The target is the PDC sensor domain-containing protein from Nostocales, and the binder is a 66-residue minibinder.

Target sequence: MSKKITAKNRAEIETALEELAKNFAPNPANIDSIFCKLINYLNHQPLIFGAAFAFSPKIFKMSPFVYRGDNGMEYKDIAQSIDYTTAIWYEVPVNQKKALWSVPYFDFGRSGESLLLTTYSIPLFQDGDQSLIGVLTSDLMLAKIIEPISVCEPVLH

Starting binder, the first parent: MTLKELKKEFREIMKTAKEKGEEELLKKFSEFYKKLVEVANDLNGDMDPLDALIDIIFDDDDDEDE

Structure prediction before any mutation:
């Protein structure tokens, strides 16, 4: 039985991602460094499903993403799956120019699973001139919906 | 409407979630969340709707967590 997530747990998540953001310094010439920092963040945040950094497409069309898969931490580039600039975890914080938790949303893009998520997003700007570098995110999974089709007796998932 | 009543509504939405198409699930959840925001704002005036949702989802019905 999982432990109850509390307001204190959310505050701890916010603080940890804000600390990561202070020294993040994302460089499109060194994507491995971005993945390493996200992996380290996840290693210290057990309640978090995944973390990502989505570049402004004006800089680089890529969003490194690390998450807890069935076989441990898994990696991907969100840009290979969707146009992330239209996702609420990117668009809303960019438009509002502040860190915030998203309204809860469903992620239907996984094979056979749907997740109810909320995402803490921190938009990063150059030197305060409002030039967007990208959005740093931390995903809290609120619920999981297992694939609805089970016409076969034994479940293979 | 109370948070406990919203907890029952949420559980019913999730219980039937695998039978819904994406559009209908999104619609039902959106309607639920709008009610939750209203209830959270009416109660004490200071409850964050997201914290209220987290309490609904992770509220342990075991007596030991009182």

Every structure and every binding outcome described here is computed, not measured, and any of them could be wrong.

Imagine a version of this binder that differs from the parent only by Leu26→Glu. Leu26 sits on the second helix, where it rests against the target's Phe106 and Phe108. How would the variant's affinity for the target compare? Higher than the parent's, by prediction, so Glu26 is carried forward. Glu26 keeps Phe108 but gives up Phe106, which the binder's Met14 now reaches. Elsewhere, the binder's Leu50 gains the target's Pro104 and Asp51 gains Ala7. These added contacts may explain the gain, since the swap itself trades a greasy side chain for a charged one.

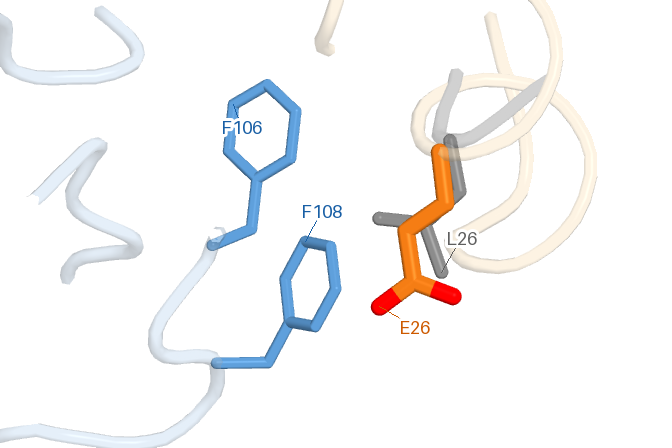
Close-up of Leu26→Glu, with the old side chain in gray, the new one in orange, and the target's Phe106 and Phe108 in blue. Here and below, any dashes link polar atoms that lie close in one sampled model; the discussion ignores those that don't recur across predictions.

Is a triple change, Glu22→Lys, Ile54→Leu and Asp63→Glu, bad news for binding? In the parent, Glu22 on the second helix lies against the target's Phe108, Ile54 on the third helix touches Ile5, Thr6 and Arg10, and Asp63, in a loop, touches nothing on the target. Yes: binding is predicted to suffer badly, and the parent stays. The whole binder shifts. Lys22 now meets Phe106 and Ser114, with a backbone hydrogen bond to Glu147, while Leu54 keeps Arg10, adds Trp101 and loses Ile5 and Thr6. Lys22 reverses a charge, but with three mutations at once the blame can't be assigned.

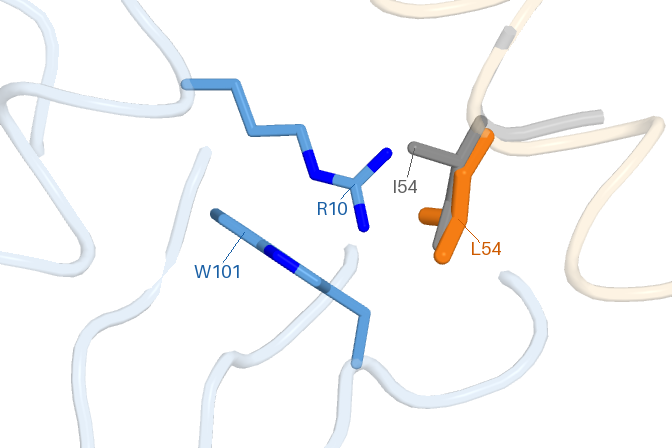
Close-up of Ile54→Leu from the triple variant, the old binder laid onto the new pose, with the target's Arg10 and Trp101.

What is the verdict on Ile54→Leu alone: a help, a hindrance, or neither? The parent's Ile54 touches the target's Ile5, Thr6 and Arg10. A hindrance, and a large one in the modelling, so Ile54 stays. The binder settles in a different position, where Leu54 meets Arg10 and Trp101 but not Ile5 or Thr6. Leucine and isoleucine are equally greasy and equal in size, so the likelier problem is the changed position rather than any loss of oily character.

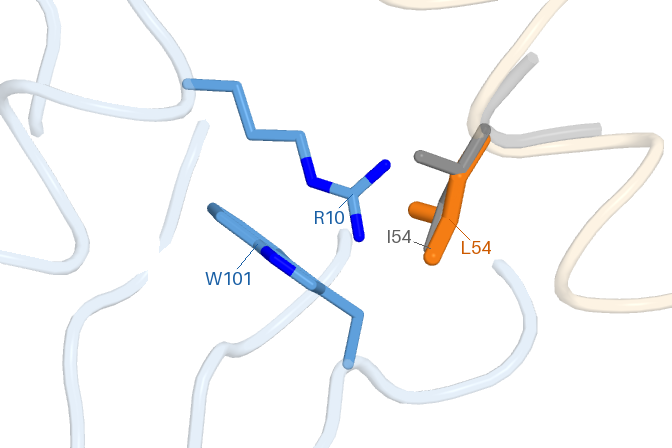
Close-up of Ile54→Leu made alone, the old binder laid onto the new pose, with the target's Arg10 and Trp101.

Is the effect of Leu25→Ile on affinity positive, negative, or null? Leu25, on the second helix, lies against both Phe106 and Phe108 of the target. Negative, according to the prediction, and the parent is kept. Ile25 holds on to Phe106 and picks up Ile145, but it loses Phe108, and the binder's Asp51 loses Ala7. The two side chains have the same size and differ only in shape, so leucine's shape probably suits the pair of phenylalanines better.

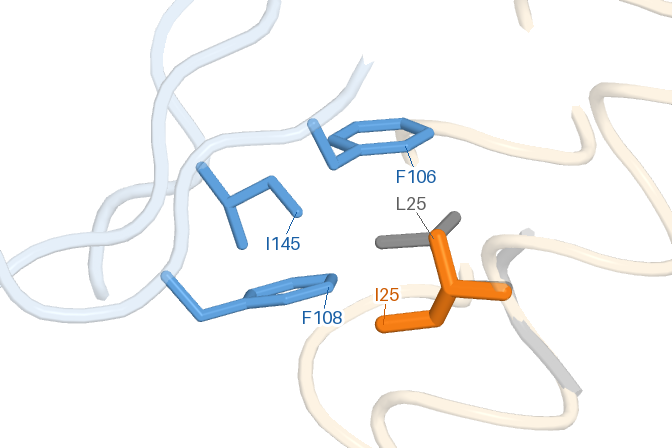
Close-up of Leu25→Ile, with the target's Phe106, Phe108 and Ile145.

Were the binder to carry Leu25→Ala, how would it fare relative to the parent, whose Leu25 covers the target's Phe106 and Phe108? Likely far worse, so this variant is dropped. Ala25 only grazes Phe106. The neighboring Glu26 moves from Phe108 to Phe106, and Leu50 lets go of Pro104. Alanine is probably just too small to fill the space leucine occupies between the helix and these aromatic rings.

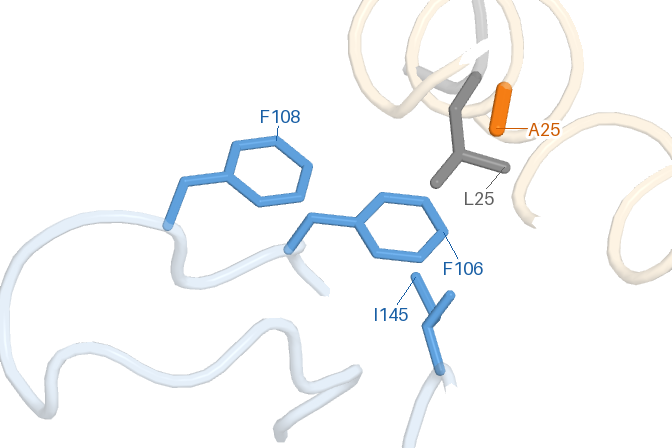
Close-up of Leu25→Ala, with the target's Phe106, Phe108 and Ile145.

Do Phe10→Trp, Ala17→Phe and Lys18→Phe together render the binder less effective? All three sit on the first helix. In the parent, Phe10 touches the target's Leu116, Ala17 touches Ile145, and Lys18 lies along Ile145, Ile146, Glu147 and Pro148 while forming a salt bridge with Glu147. Yes, less effective, by prediction, and the parent stands. Trp10 keeps Leu116 and adds Ala143, and Phe17 and Phe18 stay near the same target residues as before. What clearly disappears is the salt bridge, since phenylalanine has no charge. That may matter, though the three mutations are not separated.

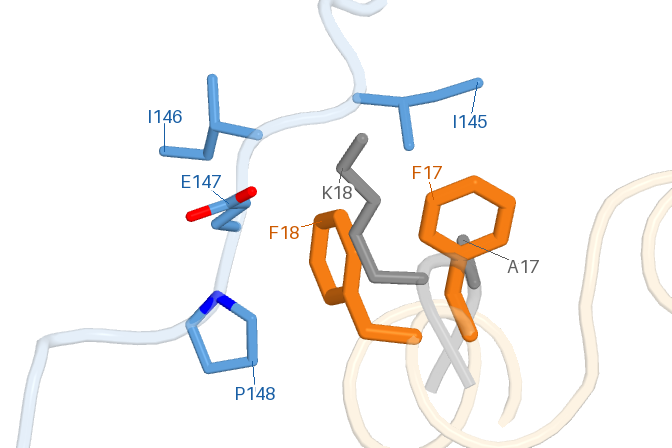
Close-up of Lys18→Phe and Ala17→Phe, with the target's Ile145, Ile146, Glu147 and Pro148.

Imagine a variant that differs from the parent by Leu25→Ala, Glu26→Asp and Asp60→Gly. Leu25 touches the target's Phe106 and Phe108, Glu26 touches Phe108, and Asp60, in a loop, touches nothing on the target. How would its affinity compare? Much lower, the model expects, so none of the three is kept. Ala25 reaches only Phe106, and Asp26 makes faint contact with Tyr105 and Phe106. Some neighbors gain contacts, but Leu50 loses Pro104 and Asp51 loses Ala7. Leu25→Ala already does serious harm alone, so it may account for much of this; the other two remain untested singly.

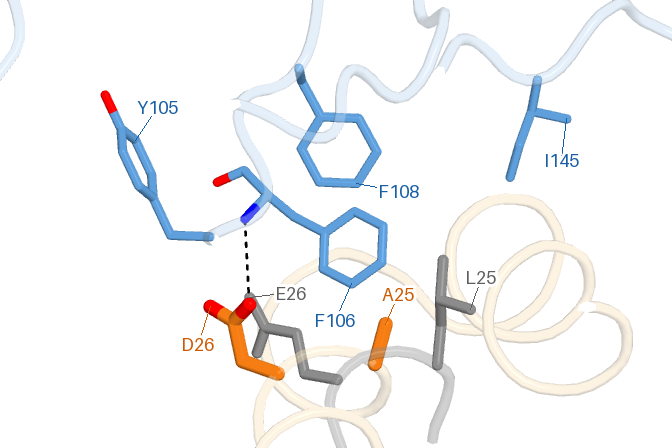
Close-up of Leu25→Ala and Glu26→Asp, with the target's Tyr105, Phe106, Phe108 and Ile145.

Is Asp48→His bad news for binding? Asp48 sits in the loop before the third helix and forms a salt bridge with the target's Arg10. No, it's neutral news: predicted binding is about the same, and the parent keeps Asp48. His48 has only slight contact with Arg10, and the salt bridge is gone. The parent's Asp51 also pairs with Arg10, which may be why losing one acid here costs so little.

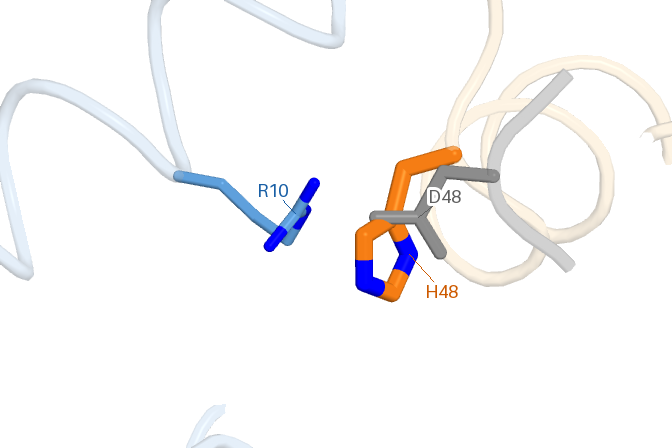
Close-up of Asp48→His, with the target's Arg10.

And the verdict on Phe10→Met, Lys18→Tyr and Asp62→Glu together: a help, a hindrance, or neither? The parent's Phe10 touches the target's Leu116, Lys18 lies along Ile145 to Pro148 with its salt bridge to Glu147, and Asp62 has no target contact. A hindrance, the prediction says, so the parent holds. Met10 hardly meets Leu116, Tyr18 keeps only Pro148, and Met14 loses Phe106. Lost charge pairing at position 18 is a plausible contributor, but the three mutations can't be told apart.

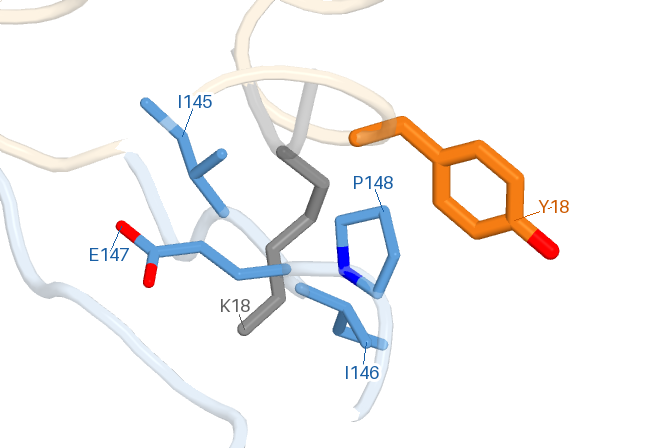
Close-up of Lys18→Tyr, with the target's Ile145, Ile146, Glu147 and Pro148.

Is the combined effect of Phe10→Tyr, Glu19→Lys and Ile54→Leu on affinity positive, negative, or null? Phe10 touches the target's Leu116, Glu19 on the first helix touches nothing on the target, and Ile54 meets Ile5, Thr6 and Arg10. Positive, by prediction, and all three mutations are carried into the new parent. Tyr10 makes only light contact with Leu116 and Ala143, and Lys19 still has no target contact. Leu54 this time keeps all three of Ile54's partners, unlike when it was changed alone. Phe58 gains Lys4, while Leu50 loses Thr118. The contacts don't show which mutation helps.

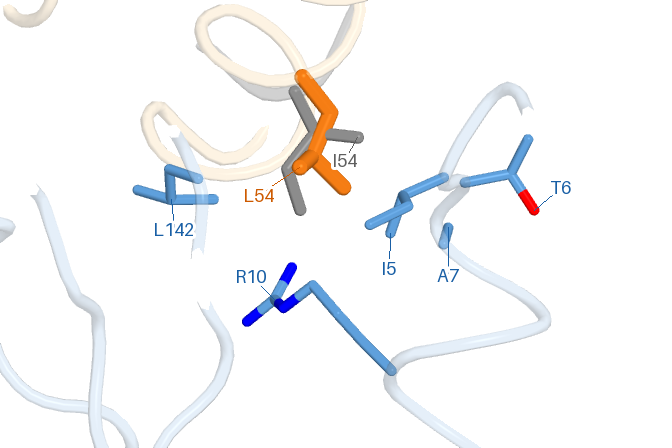
Close-up of Ile54→Leu from this triple variant, with the target's Ile5, Thr6, Ala7, Arg10 and Leu142.

Were the new parent to carry Glu22→Lys, Asp42→Gly and Leu50→Ile, how would it fare? Its Glu22 touches the target's Phe108, Asp42 near the end of the second helix touches nothing there, and Leu50 on the third helix meets Arg10, Trp101 and Pro104. Likely far worse, so the parent is unchanged. The binder takes up a different position. Lys22 meets Phe106, Ser114 and Glu147, with a backbone hydrogen bond to Glu147, and Ile50 is left with Val103 alone. Losing Leu50's three partners fits the drop, but no single mutation can be blamed.

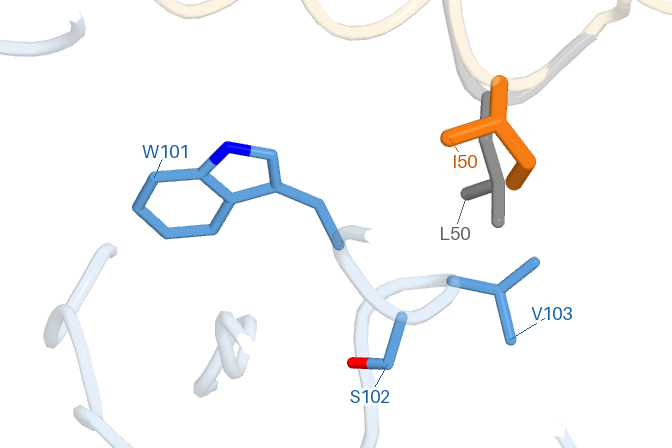
Close-up of Leu50→Ile, the old binder laid onto the new pose, with the target's Trp101, Ser102 and Val103.

Do Leu25→Met, Phe29→Leu and Asp51→Glu render the binder less effective? The parent's Leu25 covers the target's Phe106 and Phe108, Phe29 on the second helix touches Pro104, Phe106 and Leu116, and Asp51 touches Ala7 and pairs with Arg10. Yes, much less effective in the modelling, and the parent remains. The binder shifts. Met25 trades Phe108 for Ile145, Leu29 keeps only Leu116, and Glu51 holds its salt bridge while Asp48 loses its own. Leucine lacks phenylalanine's broad aromatic ring, which may weaken that patch, though the mutations came together.

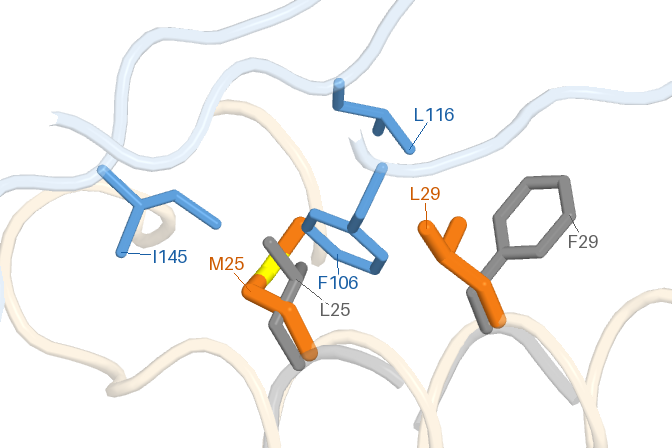
Close-up of Leu25→Met and Phe29→Leu, the old binder laid onto the new pose, with the target's Phe106, Leu116 and Ile145.

Imagine a variant that differs from the parent by Tyr10→Ile, Leu53→Thr and Phe58→Ile. Tyr10 lightly touches the target's Leu116 and Ala143, while on the third helix Leu53 rests on Pro104 and Phe58 reaches Lys4, Ile5 and Leu142. How would its affinity compare? Much lower, by prediction, so the parent stays. Ile10 touches nothing on the target, Thr53 has only a trace of contact with Pro104, and Ile58 keeps Ile5 alone. Smaller or more polar side chains probably cover less of this greasy surface, with the shares of blame unknown.

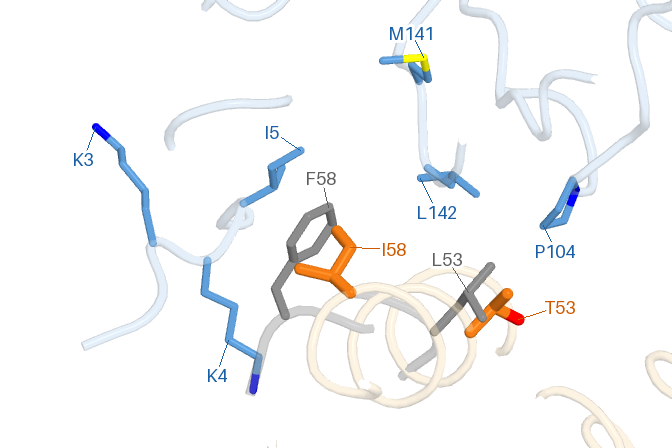
Close-up of Phe58→Ile and Leu53→Thr, with the target's Lys3, Lys4, Ile5, Pro104, Met141 and Leu142.

Is Ala17→Met bad news for binding? Ala17, on the first helix, rests on the target's Ile145. Yes, binding is predicted to suffer, and Ala17 is kept. Met17 still touches Ile145, and Glu26 even gains Phe106, so the contacts alone don't explain the loss. The longer side chain may simply be too bulky for a close approach.

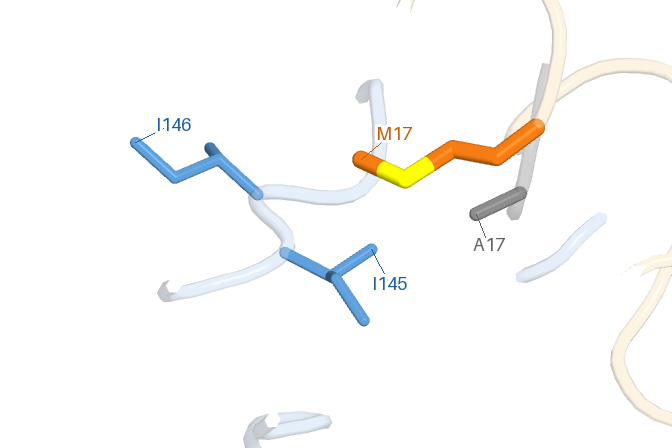
Close-up of Ala17→Met, with the target's Ile145 and Ile146.

What about Glu22→Leu, Asp51→Glu and Leu54→Met together: a help, a hindrance, or neither? The parent's Glu22 touches the target's Phe108, Asp51 touches Ala7 and pairs with Arg10, and Leu54 meets Ile5, Thr6 and Arg10. A hindrance, and a severe one by prediction, so nothing changes in the parent. The binder shifts. Leu22 gains Phe106 and Ser114 beside Phe108, Glu51 keeps the salt bridge but not Ala7, and Met54 swaps Ile5 and Thr6 for Trp101. The binder's Arg11 also ends up near the target's Lys4, where like charges should repel. No one mutation can be singled out.

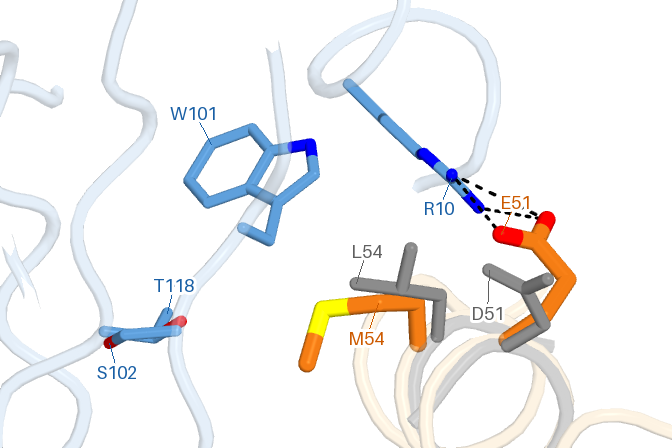
Close-up of Leu54→Met and Asp51→Glu, the old binder laid onto the new pose, with the target's Arg10, Trp101, Ser102 and Thr118.

Is the effect of Phe32→Met on affinity positive, negative, or null? Phe32 is on the second helix but touches nothing on the target. Negative, and strongly so in the prediction; Phe32 stays. Met32 has no target contact either, yet the binder shifts: Ala17 loses Ile145, and Leu25 and Glu26 both lose Phe108. Direct contacts can't explain this, so Phe32 may help hold the binder's own shape.

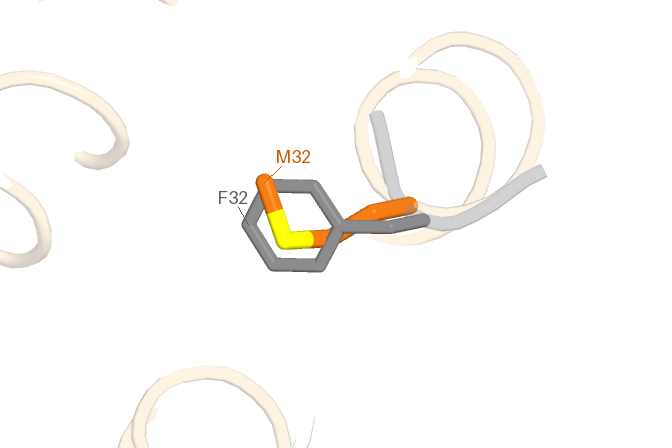
Close-up of Phe32→Met, the old binder laid onto the new pose, with no target residue near enough to be drawn.

The best design overall is therefore the parent that carries Leu26→Glu, Phe10→Tyr, Glu19→Lys and Ile54→Leu.

Final binder: MTLKELKKEYREIMKTAKKKGEEELEKKFSEFYKKLVEVANDLNGDMDPLDALLDIIFDDDDDEDE

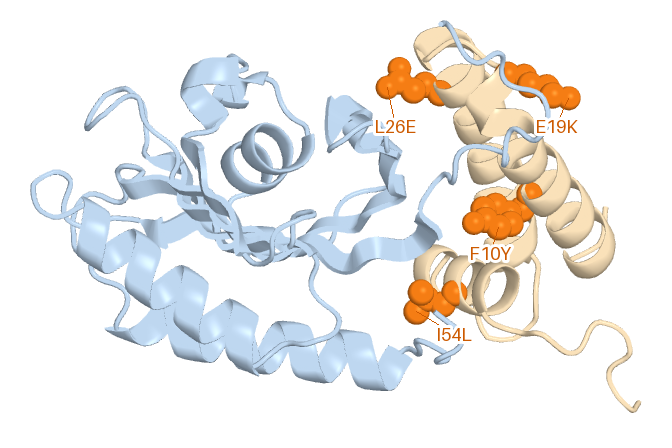
The whole final complex, with the target in pale blue, the binder in pale orange, and the side chains that differ from the start shown as orange spheres.

What this target wants, as far as the predictions go, is a greasy core with charges placed around it. On the binder's second helix, position 25 favors leucine against the target's Phe106 and Phe108: isoleucine and alanine each lose ground alone, and methionine appears only in a failing combination. Next door, position 26 favors glutamate over leucine. Phe29, Leu50, Leu53 and Phe58 supply more greasy contact, and smaller or reshaped replacements appear only in variants that fare far worse, always alongside other mutations. On the first helix, position 17 favors small alanine, and Lys18 is worth keeping for the target's Glu147, though its replacements were never tested alone. Around the target's Arg10, an acid at position 51 looks useful, while position 48 tolerates histidine. Glu22 is also best left alone, since both lysine and leucine there come with large predicted losses, again in company. Position 54 depends on its surroundings: leucine hurts alone but sits well in the final design. Finally, the predictions favor leaving Phe32 intact, a reminder that a residue can matter without touching the target.